Researcher: The target is a DUF3168 domain-containing protein from Hyphomicrobiales: MDPAVELLQKVVAAMKADAGVAAFVGAKVYDRPPHKNSVPDVPSPYISLGPHDTITDELADCLDNVTVTFQIDVWSWGENLAYSRTEAGNIASAVRKALHRKPVDLTSGRNAELVHQGTRFLRDPDGTNHAAITFECMIDVTR

The starting binder is: EPRTYTDGMRALKKLLKELKAEDPSLKLEKFDFVRIGDDVIVHVIVEGKDGPITILIILTPDGIRIIITR

The predicted pose of the binder on its target:
Amino acid sequence: MDPAVELLQKVVAAMKADAGVAAFVGAKVYDRPPHKNSVPDVPSPYISLGPHDTITDELADCLDNVTVTFQIDVWSWGENLAYSRTEAGNIASAVRKALHRKPVDLTSGRNAELVHQGTRFLRDPDGTNHAAITFECMIDVTR
Amino acid sequence: EPRTYTDGMRALKKLLKELKAEDPSLKLEKFDFVRIGDDVIVHVIVEGKDGPITILIILTPDGIRIIITR
């Protein structure tokens, strides 16, 4: 299995299993949320995966390392455009607490550890509060 | 906090960037990663224009020590 794909599957499972995260979103942690009429059809708040990339280190033939950078998106809104970013912020904090500096057991690599890189807060045009949480994970894929 | 593979790789990448700035021909010839309790040791051999360089990076919870033998 691709190490990045396996990593992200395990990240979703870890968030679902974390009591702090589940207190806000329940089981609403998705790779891609359910859609209806080409828009997400999930009540506020929820978590989905954003973009990821994989960079192969070119350090040496004797060292196979990949670095996966990925985004976790928190979505939060209320009854009107004035709904504050507090809920999104609290969920982002819970996600960081659940994942930061935590090991991930992979079959496709070794020594994976999630490192929080930052959280960016946005408000979408429809008034949705959005926290974009970035993690990095270096994975030893040496045979 | 225990040291990890990530800590070791970041230290190695930073050091190699600095060394390559002085000798762009550097090639990493050997890499060994060892975990001892809360510590990580990264041992590498790089080949440069003036011959091999042995590097030992010792990462402890208290800091990082780098030993270079030319």

Modeller: All structures and binding effects here are computed predictions, not experimental measurements.

Researcher: What comes of changing the binder's arginine 10 to isoleucine and glutamate 29 to lysine? Arg10 forms a salt bridge with target Glu136, while Glu29 grazes target Cys62.

Modeller: The design underperforms in silico, so the starting binder remains our reference. No reliable binding pose emerges, possibly because isoleucine cannot pair with the target's acid.

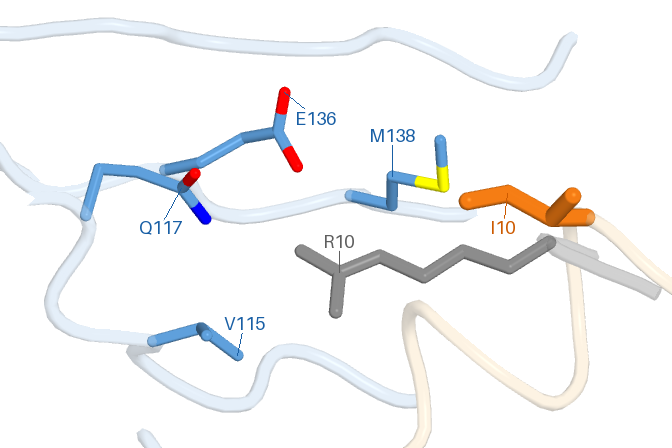
Binder arginine 10 to isoleucine, old side chain gray and new orange, with target Val115, Gln117, Glu136 and Met138 in blue. Throughout, dashed lines are the polar contacts of just the one model drawn; only those that persist from model to model count as bonds in the text.

Researcher: And threonine 4 to proline with lysine 13 to valine? Thr4 hydrogen-bonds to target Glu113, and Lys13 pairs with target Asp57.

Modeller: That is a far poorer predicted binder, with no dependable placement. Losing either polar contact could contribute.

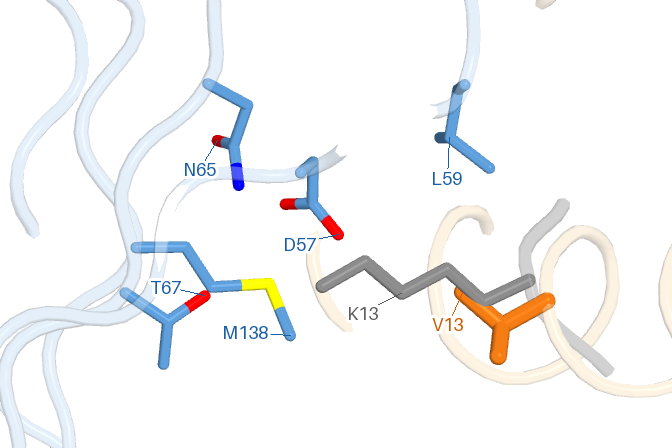
Lysine 13 to valine, overlaid on the earlier pose, near target Asp57, Leu59 and Asn65.

Researcher: What about leucine 28 to lysine and phenylalanine 31 to leucine, in the binder's first strand? Both old residues touch target Leu63, and Leu28 also meets target Leu59 and Ala60.

Modeller: This greatly outperforms the reference in silico and replaces it. The pose shifts: Lys28 makes a backbone-to-backbone hydrogen bond with target Cys62, bonds to target Leu63's backbone and pairs with target Asp64. Leu31 rests against target Asp140, its backbone bonding to target Asn111. These polar links may explain the gain, though neither substitution is isolated.

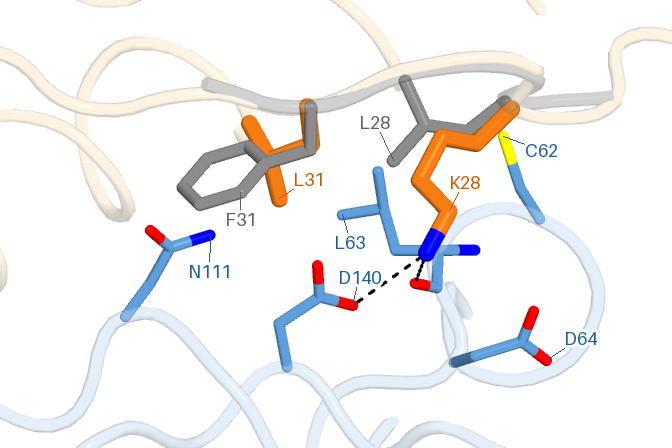
Leucine 28 to lysine and phenylalanine 31 to leucine, old binder overlaid on the new pose, near target Cys62, Asp64 and Asn111.

Researcher: Threonine 6 to asparagine and phenylalanine 33 to isoleucine? Thr6, in the first helix, touches target Met138, and Phe33 touches target Asn111.

Modeller: A better predicted binder results, and it becomes the reference. Both contacts persist, Asn6 reaches target Val115 and hydrogen-bonds to target Glu136, and Ile33's backbone bonds to target Asn111. Adding hydrogen bonds while keeping the packing probably helps.

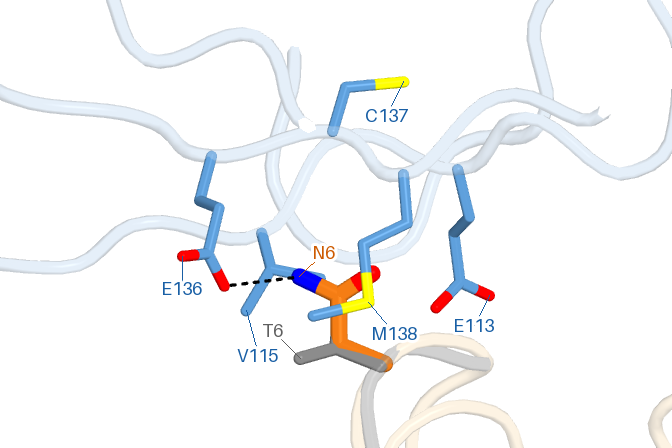
Threonine 6 to asparagine, near target Val115, Glu136 and Met138.

Researcher: How about lysine 20 to arginine and leucine 31 to lysine? Lys20 pairs with target Asp61. Leu31 touches target Asp140, and its backbone bonds to target Arg110 and Asn111.

Modeller: In silico it underperforms badly, and its pose is uncertain. Arginine preserves the charge at 20, so I suspect the new charge at 31 more.

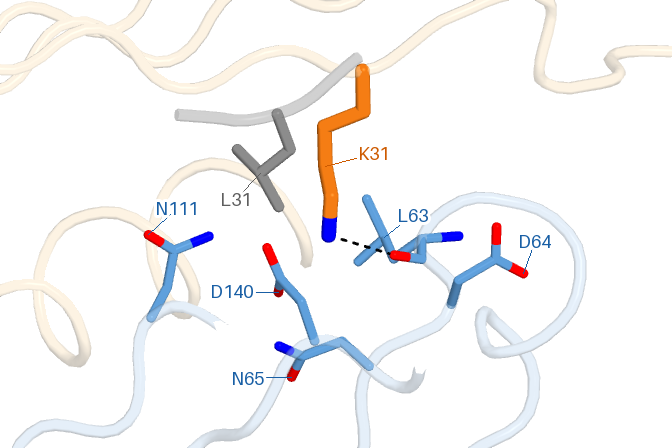
Leucine 31 to lysine, near target Leu63, Asn111 and Asp140.

Researcher: Leucine 16 to methionine and lysine 17 to asparagine? Leu16 lies against target Leu59 and Leu63, and Lys17 pairs with target Glu58.

Modeller: Predicted binding is about level, so the reference stays. Met16 keeps both hydrophobic contacts, while Asn17 touches target Leu59. The lost salt bridge may be dispensable, or offset by a new one between binder Lys27 and target Asp64.

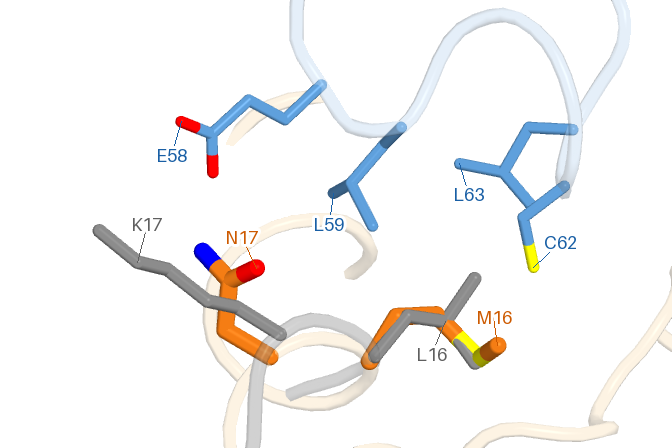
Leucine 16 to methionine and lysine 17 to asparagine, near target Glu58, Leu59 and Leu63.

Researcher: Tyrosine 5 to leucine, leucine 12 to arginine and glutamate 22 to lysine? Tyr5 contacts target Asn111 and Glu113, Leu12 brushes target Leu63, and Glu22 has no steady partner.

Modeller: Together they give a poorer predicted binder. Leu5 retains target Glu113 and Arg12 pairs with target Asp140, but binder Lys13 and Leu16 leave target Leu59. That lost packing might contribute, though the contacts don't settle it.

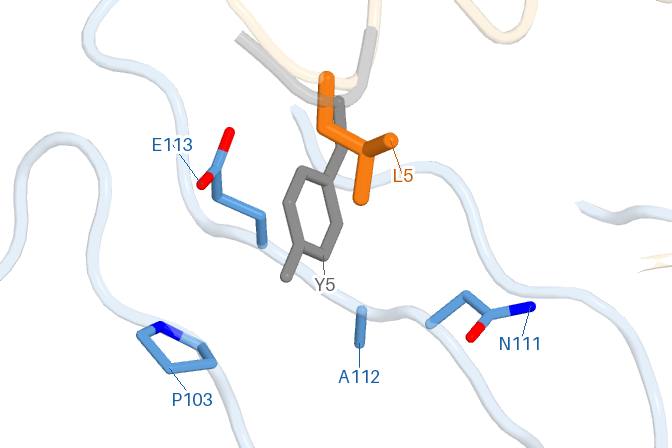
Tyrosine 5 to leucine, near target Asn111 and Glu113.

Researcher: What of methionine 9 to tyrosine, lysine 13 to leucine and lysine 17 to asparagine? Met9 touches target Asn65 and Met138. Lys13 contacts target Asp57, Leu59, Leu63 and Asn65, and Lys17 pairs with target Glu58.

Modeller: It roughly matches the reference in silico and isn't kept. Tyr9 hydrogen-bonds to the target backbone at Asn111 and Asp140, and Leu13 lies against target Asp57 and Leu63. The new bonds may compensate for the lost salt bridges.

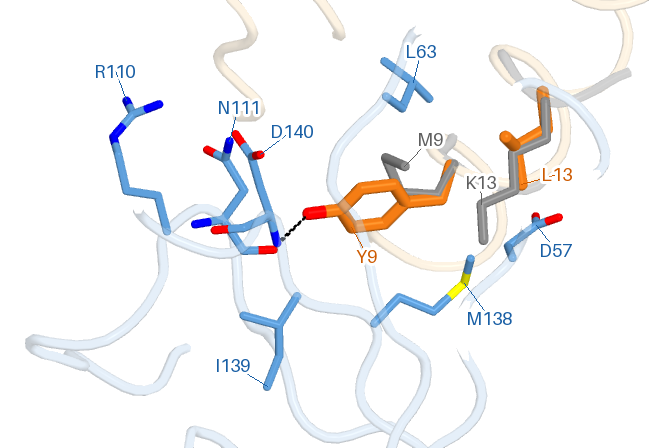
Lysine 13 to leucine and methionine 9 to tyrosine, near target Asp57, Asn111 and Asp140.

Researcher: Arginine 10 to histidine and leucine 26 to isoleucine? Arg10 engages target Glu136 and Met138, while Leu26, in a loop, skims target Cys62.

Modeller: This one underperforms in silico. Ile26 settles against target Cys62 and His10 keeps target Met138, but the salt bridge disappears. Shorter, mostly neutral histidine is probably a weak partner for the target's glutamate.

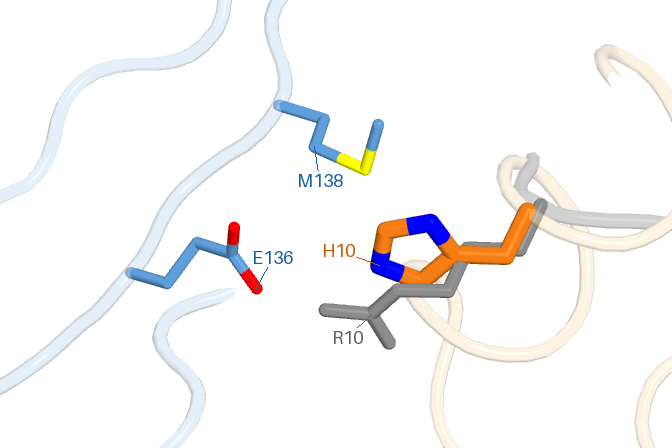
Arginine 10 to histidine, near target Glu136 and Met138.

Researcher: Methionine 9 to tryptophan, arginine 10 to phenylalanine and leucine 16 to lysine? Met9 touches target Asn65 and Met138, Arg10 pairs with target Glu136, and Leu16 covers target Leu59 and Leu63.

Modeller: The result is a much poorer predicted binder without a credible pose. Removing Arg10 again is one suspect, alongside extra bulk at 9 and a charge facing the target's leucines.

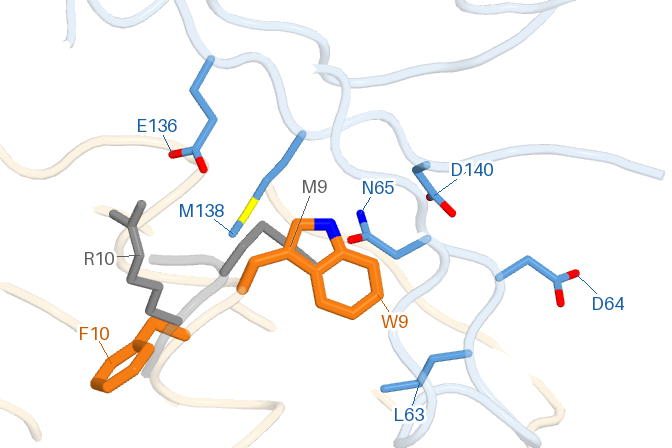
Methionine 9 to tryptophan and arginine 10 to phenylalanine, near target Asn65, Glu136 and Met138.

Researcher: Lysine 13 to leucine with arginine 35 to glutamine? Lys13 pairs with target Asp57. Arg35 pairs with target Glu113 and bonds to target Arg101's backbone, despite their like charges.

Modeller: It underperforms severely in silico and cannot be placed reliably. Leu13 is tolerated in an earlier combination, which suggests that losing Arg35 matters more.

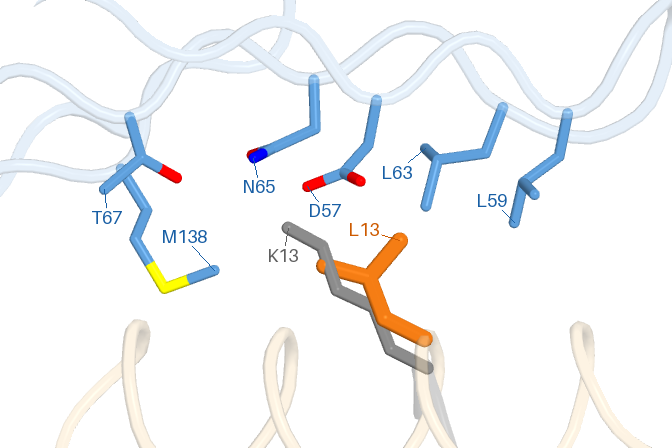
Lysine 13 to leucine, near target Asp57, Leu59 and Leu63.

Researcher: Asparagine 6 to aspartate and lysine 20 to alanine? Asn6 hydrogen-bonds to target Glu136, and Lys20 pairs with target Asp61.

Modeller: They make a far poorer predicted binder, its pose unresolved. Asp6 could repel target Glu136, and alanine cannot form the salt bridge, so either may be responsible.

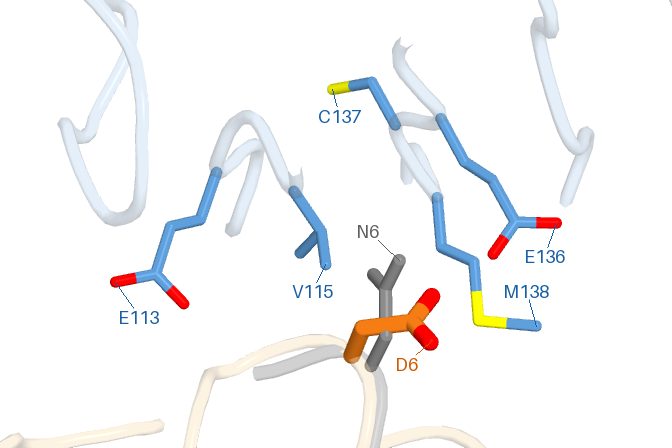
Asparagine 6 to aspartate, near target Glu113, Val115 and Glu136.

Researcher: And lysine 13 to alanine with leucine 31 to alanine? Lys13 reaches target Asp57 and the nearby leucines, while Leu31's side chain meets target Asp140.

Modeller: In silico, the design underperforms by a wide margin, with no trustworthy pose. Methyl groups are probably too short to maintain those contacts.

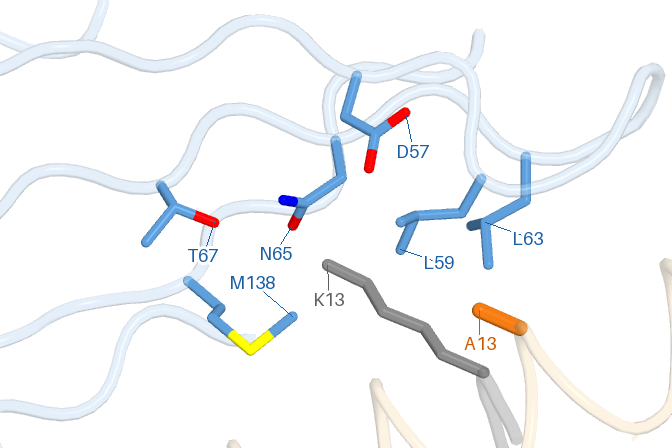
Lysine 13 to alanine, near target Asp57, Leu59 and Leu63.

Researcher: At those same contacts, what about lysine 13 to serine and leucine 31 to methionine?

Modeller: That is also a much poorer predicted binder of uncertain placement. Methionine preserves hydrophobic bulk, so the small residue at 13 seems the likelier cause.

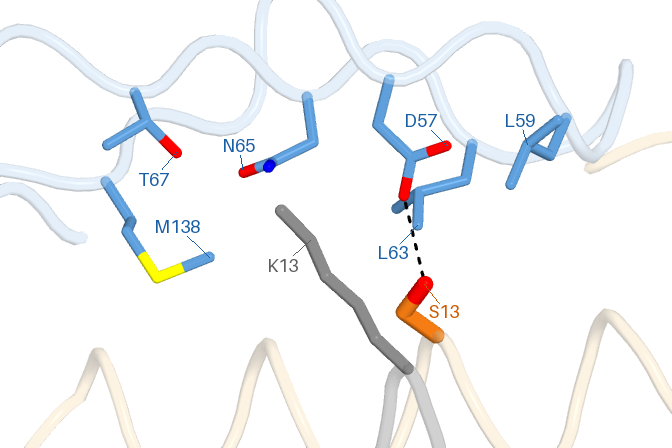
Lysine 13 to serine, near target Asp57, Leu63 and Asn65.

Researcher: Lysine 27 to glutamate and aspartate 32 to histidine? On the strand, Lys27 bonds to target Asp61's backbone near target Arg143, and Asp32 pairs with target Arg110.

Modeller: It heavily underperforms in silico, yielding no reliable complex. Glu27 might suit target Arg143 yet repel target Asp61, and His32 gives up the charge that pairs with target Arg110.

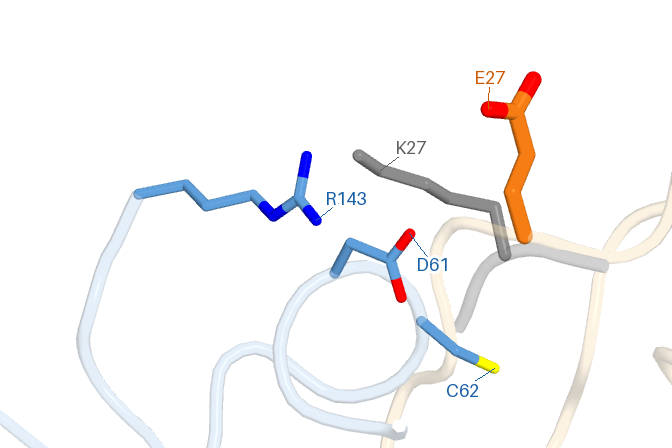
Lysine 27 to glutamate, overlaid on the earlier pose, near target Asp61, Cys62 and Arg143.

Researcher: Tyrosine 5 to leucine, lysine 28 to leucine and leucine 31 to histidine? Tyr5 touches target Asn111 and Glu113, Lys28 bonds to target Cys62 and Leu63, and Leu31 contacts target Arg110, Asn111 and Asp140.

Modeller: This is a far poorer predicted binder. Leu5 preserves the tyrosine's contacts and His31 hydrogen-bonds to target Asp140, but Leu28 merely touches target Leu59. Losing the bonds to the target's backbone there is a plausible cause.

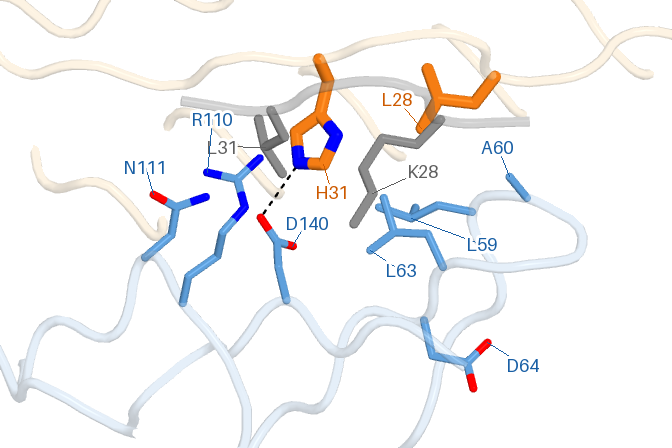
Leucine 31 to histidine and lysine 28 to leucine, near target Leu59, Leu63 and Asp140.

Researcher: Tyrosine 5 to leucine, leucine 12 to arginine and leucine 31 to histidine? Tyr5 and Leu31 start with those same contacts, and Leu12 grazes target Leu63.

Modeller: The design outperforms the reference in silico and takes its place. Leu5 holds target Asn111 and Glu113, Arg12 pairs with target Asp140, and His31 bonds to target Cys62's backbone while touching target Leu63. Each substitution also appears in a losing design, so the benefit probably depends on the combination, perhaps with Arg12 taking the acid while His31 turns elsewhere.

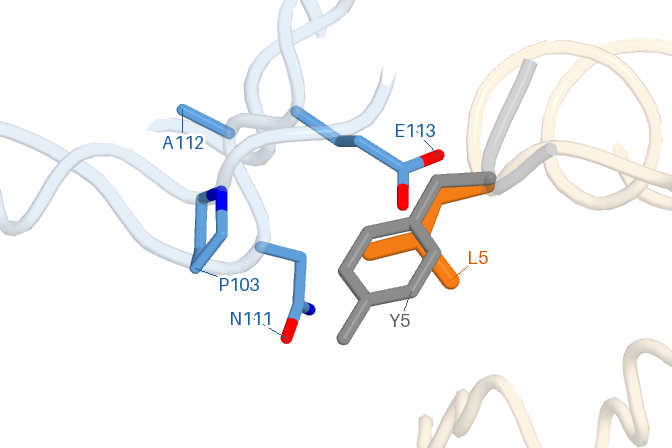
Tyrosine 5 to leucine, near target Pro103, Asn111 and Glu113.

Researcher: Which design is best overall?

Modeller: That one, a far better predicted binder than the start, carrying Leu5, Asn6, Arg12, Lys28, His31 and Ile33: EPRTLNDGMRARKKLLKELKAEDPSLKKEKHDIVRIGDDVIVHVIVEGKDGPITILIILTPDGIRIIITR

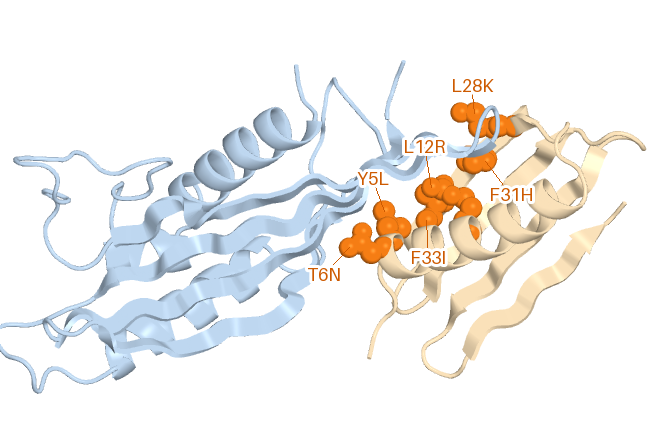
The final complex, target pale blue and binder pale orange, with side chains that differ from the start as orange spheres.

Researcher: What does this target want from a binder?

Modeller: The predictions favor long, positive side chains facing its acids: binder Arg10, Arg12, Lys13 and Arg35 meet target Glu136, Asp140, Asp57 and Glu113, respectively. On the binder's helix, they favor neutral, hydrogen-bonding Asn6, with hydrophobic residues at 5 and 9. On its strand, Lys28 and His31 bond to the target backbone at Asp61 and Cys62, while Ile33 lies against target Asn111.

They disfavor replacing binder Arg10 or Arg35, small residues at 13, acids at 6 or 27, leucine at 28 and lysine at 31. Because the substitutions all come in groups, each of these preferences is an inference.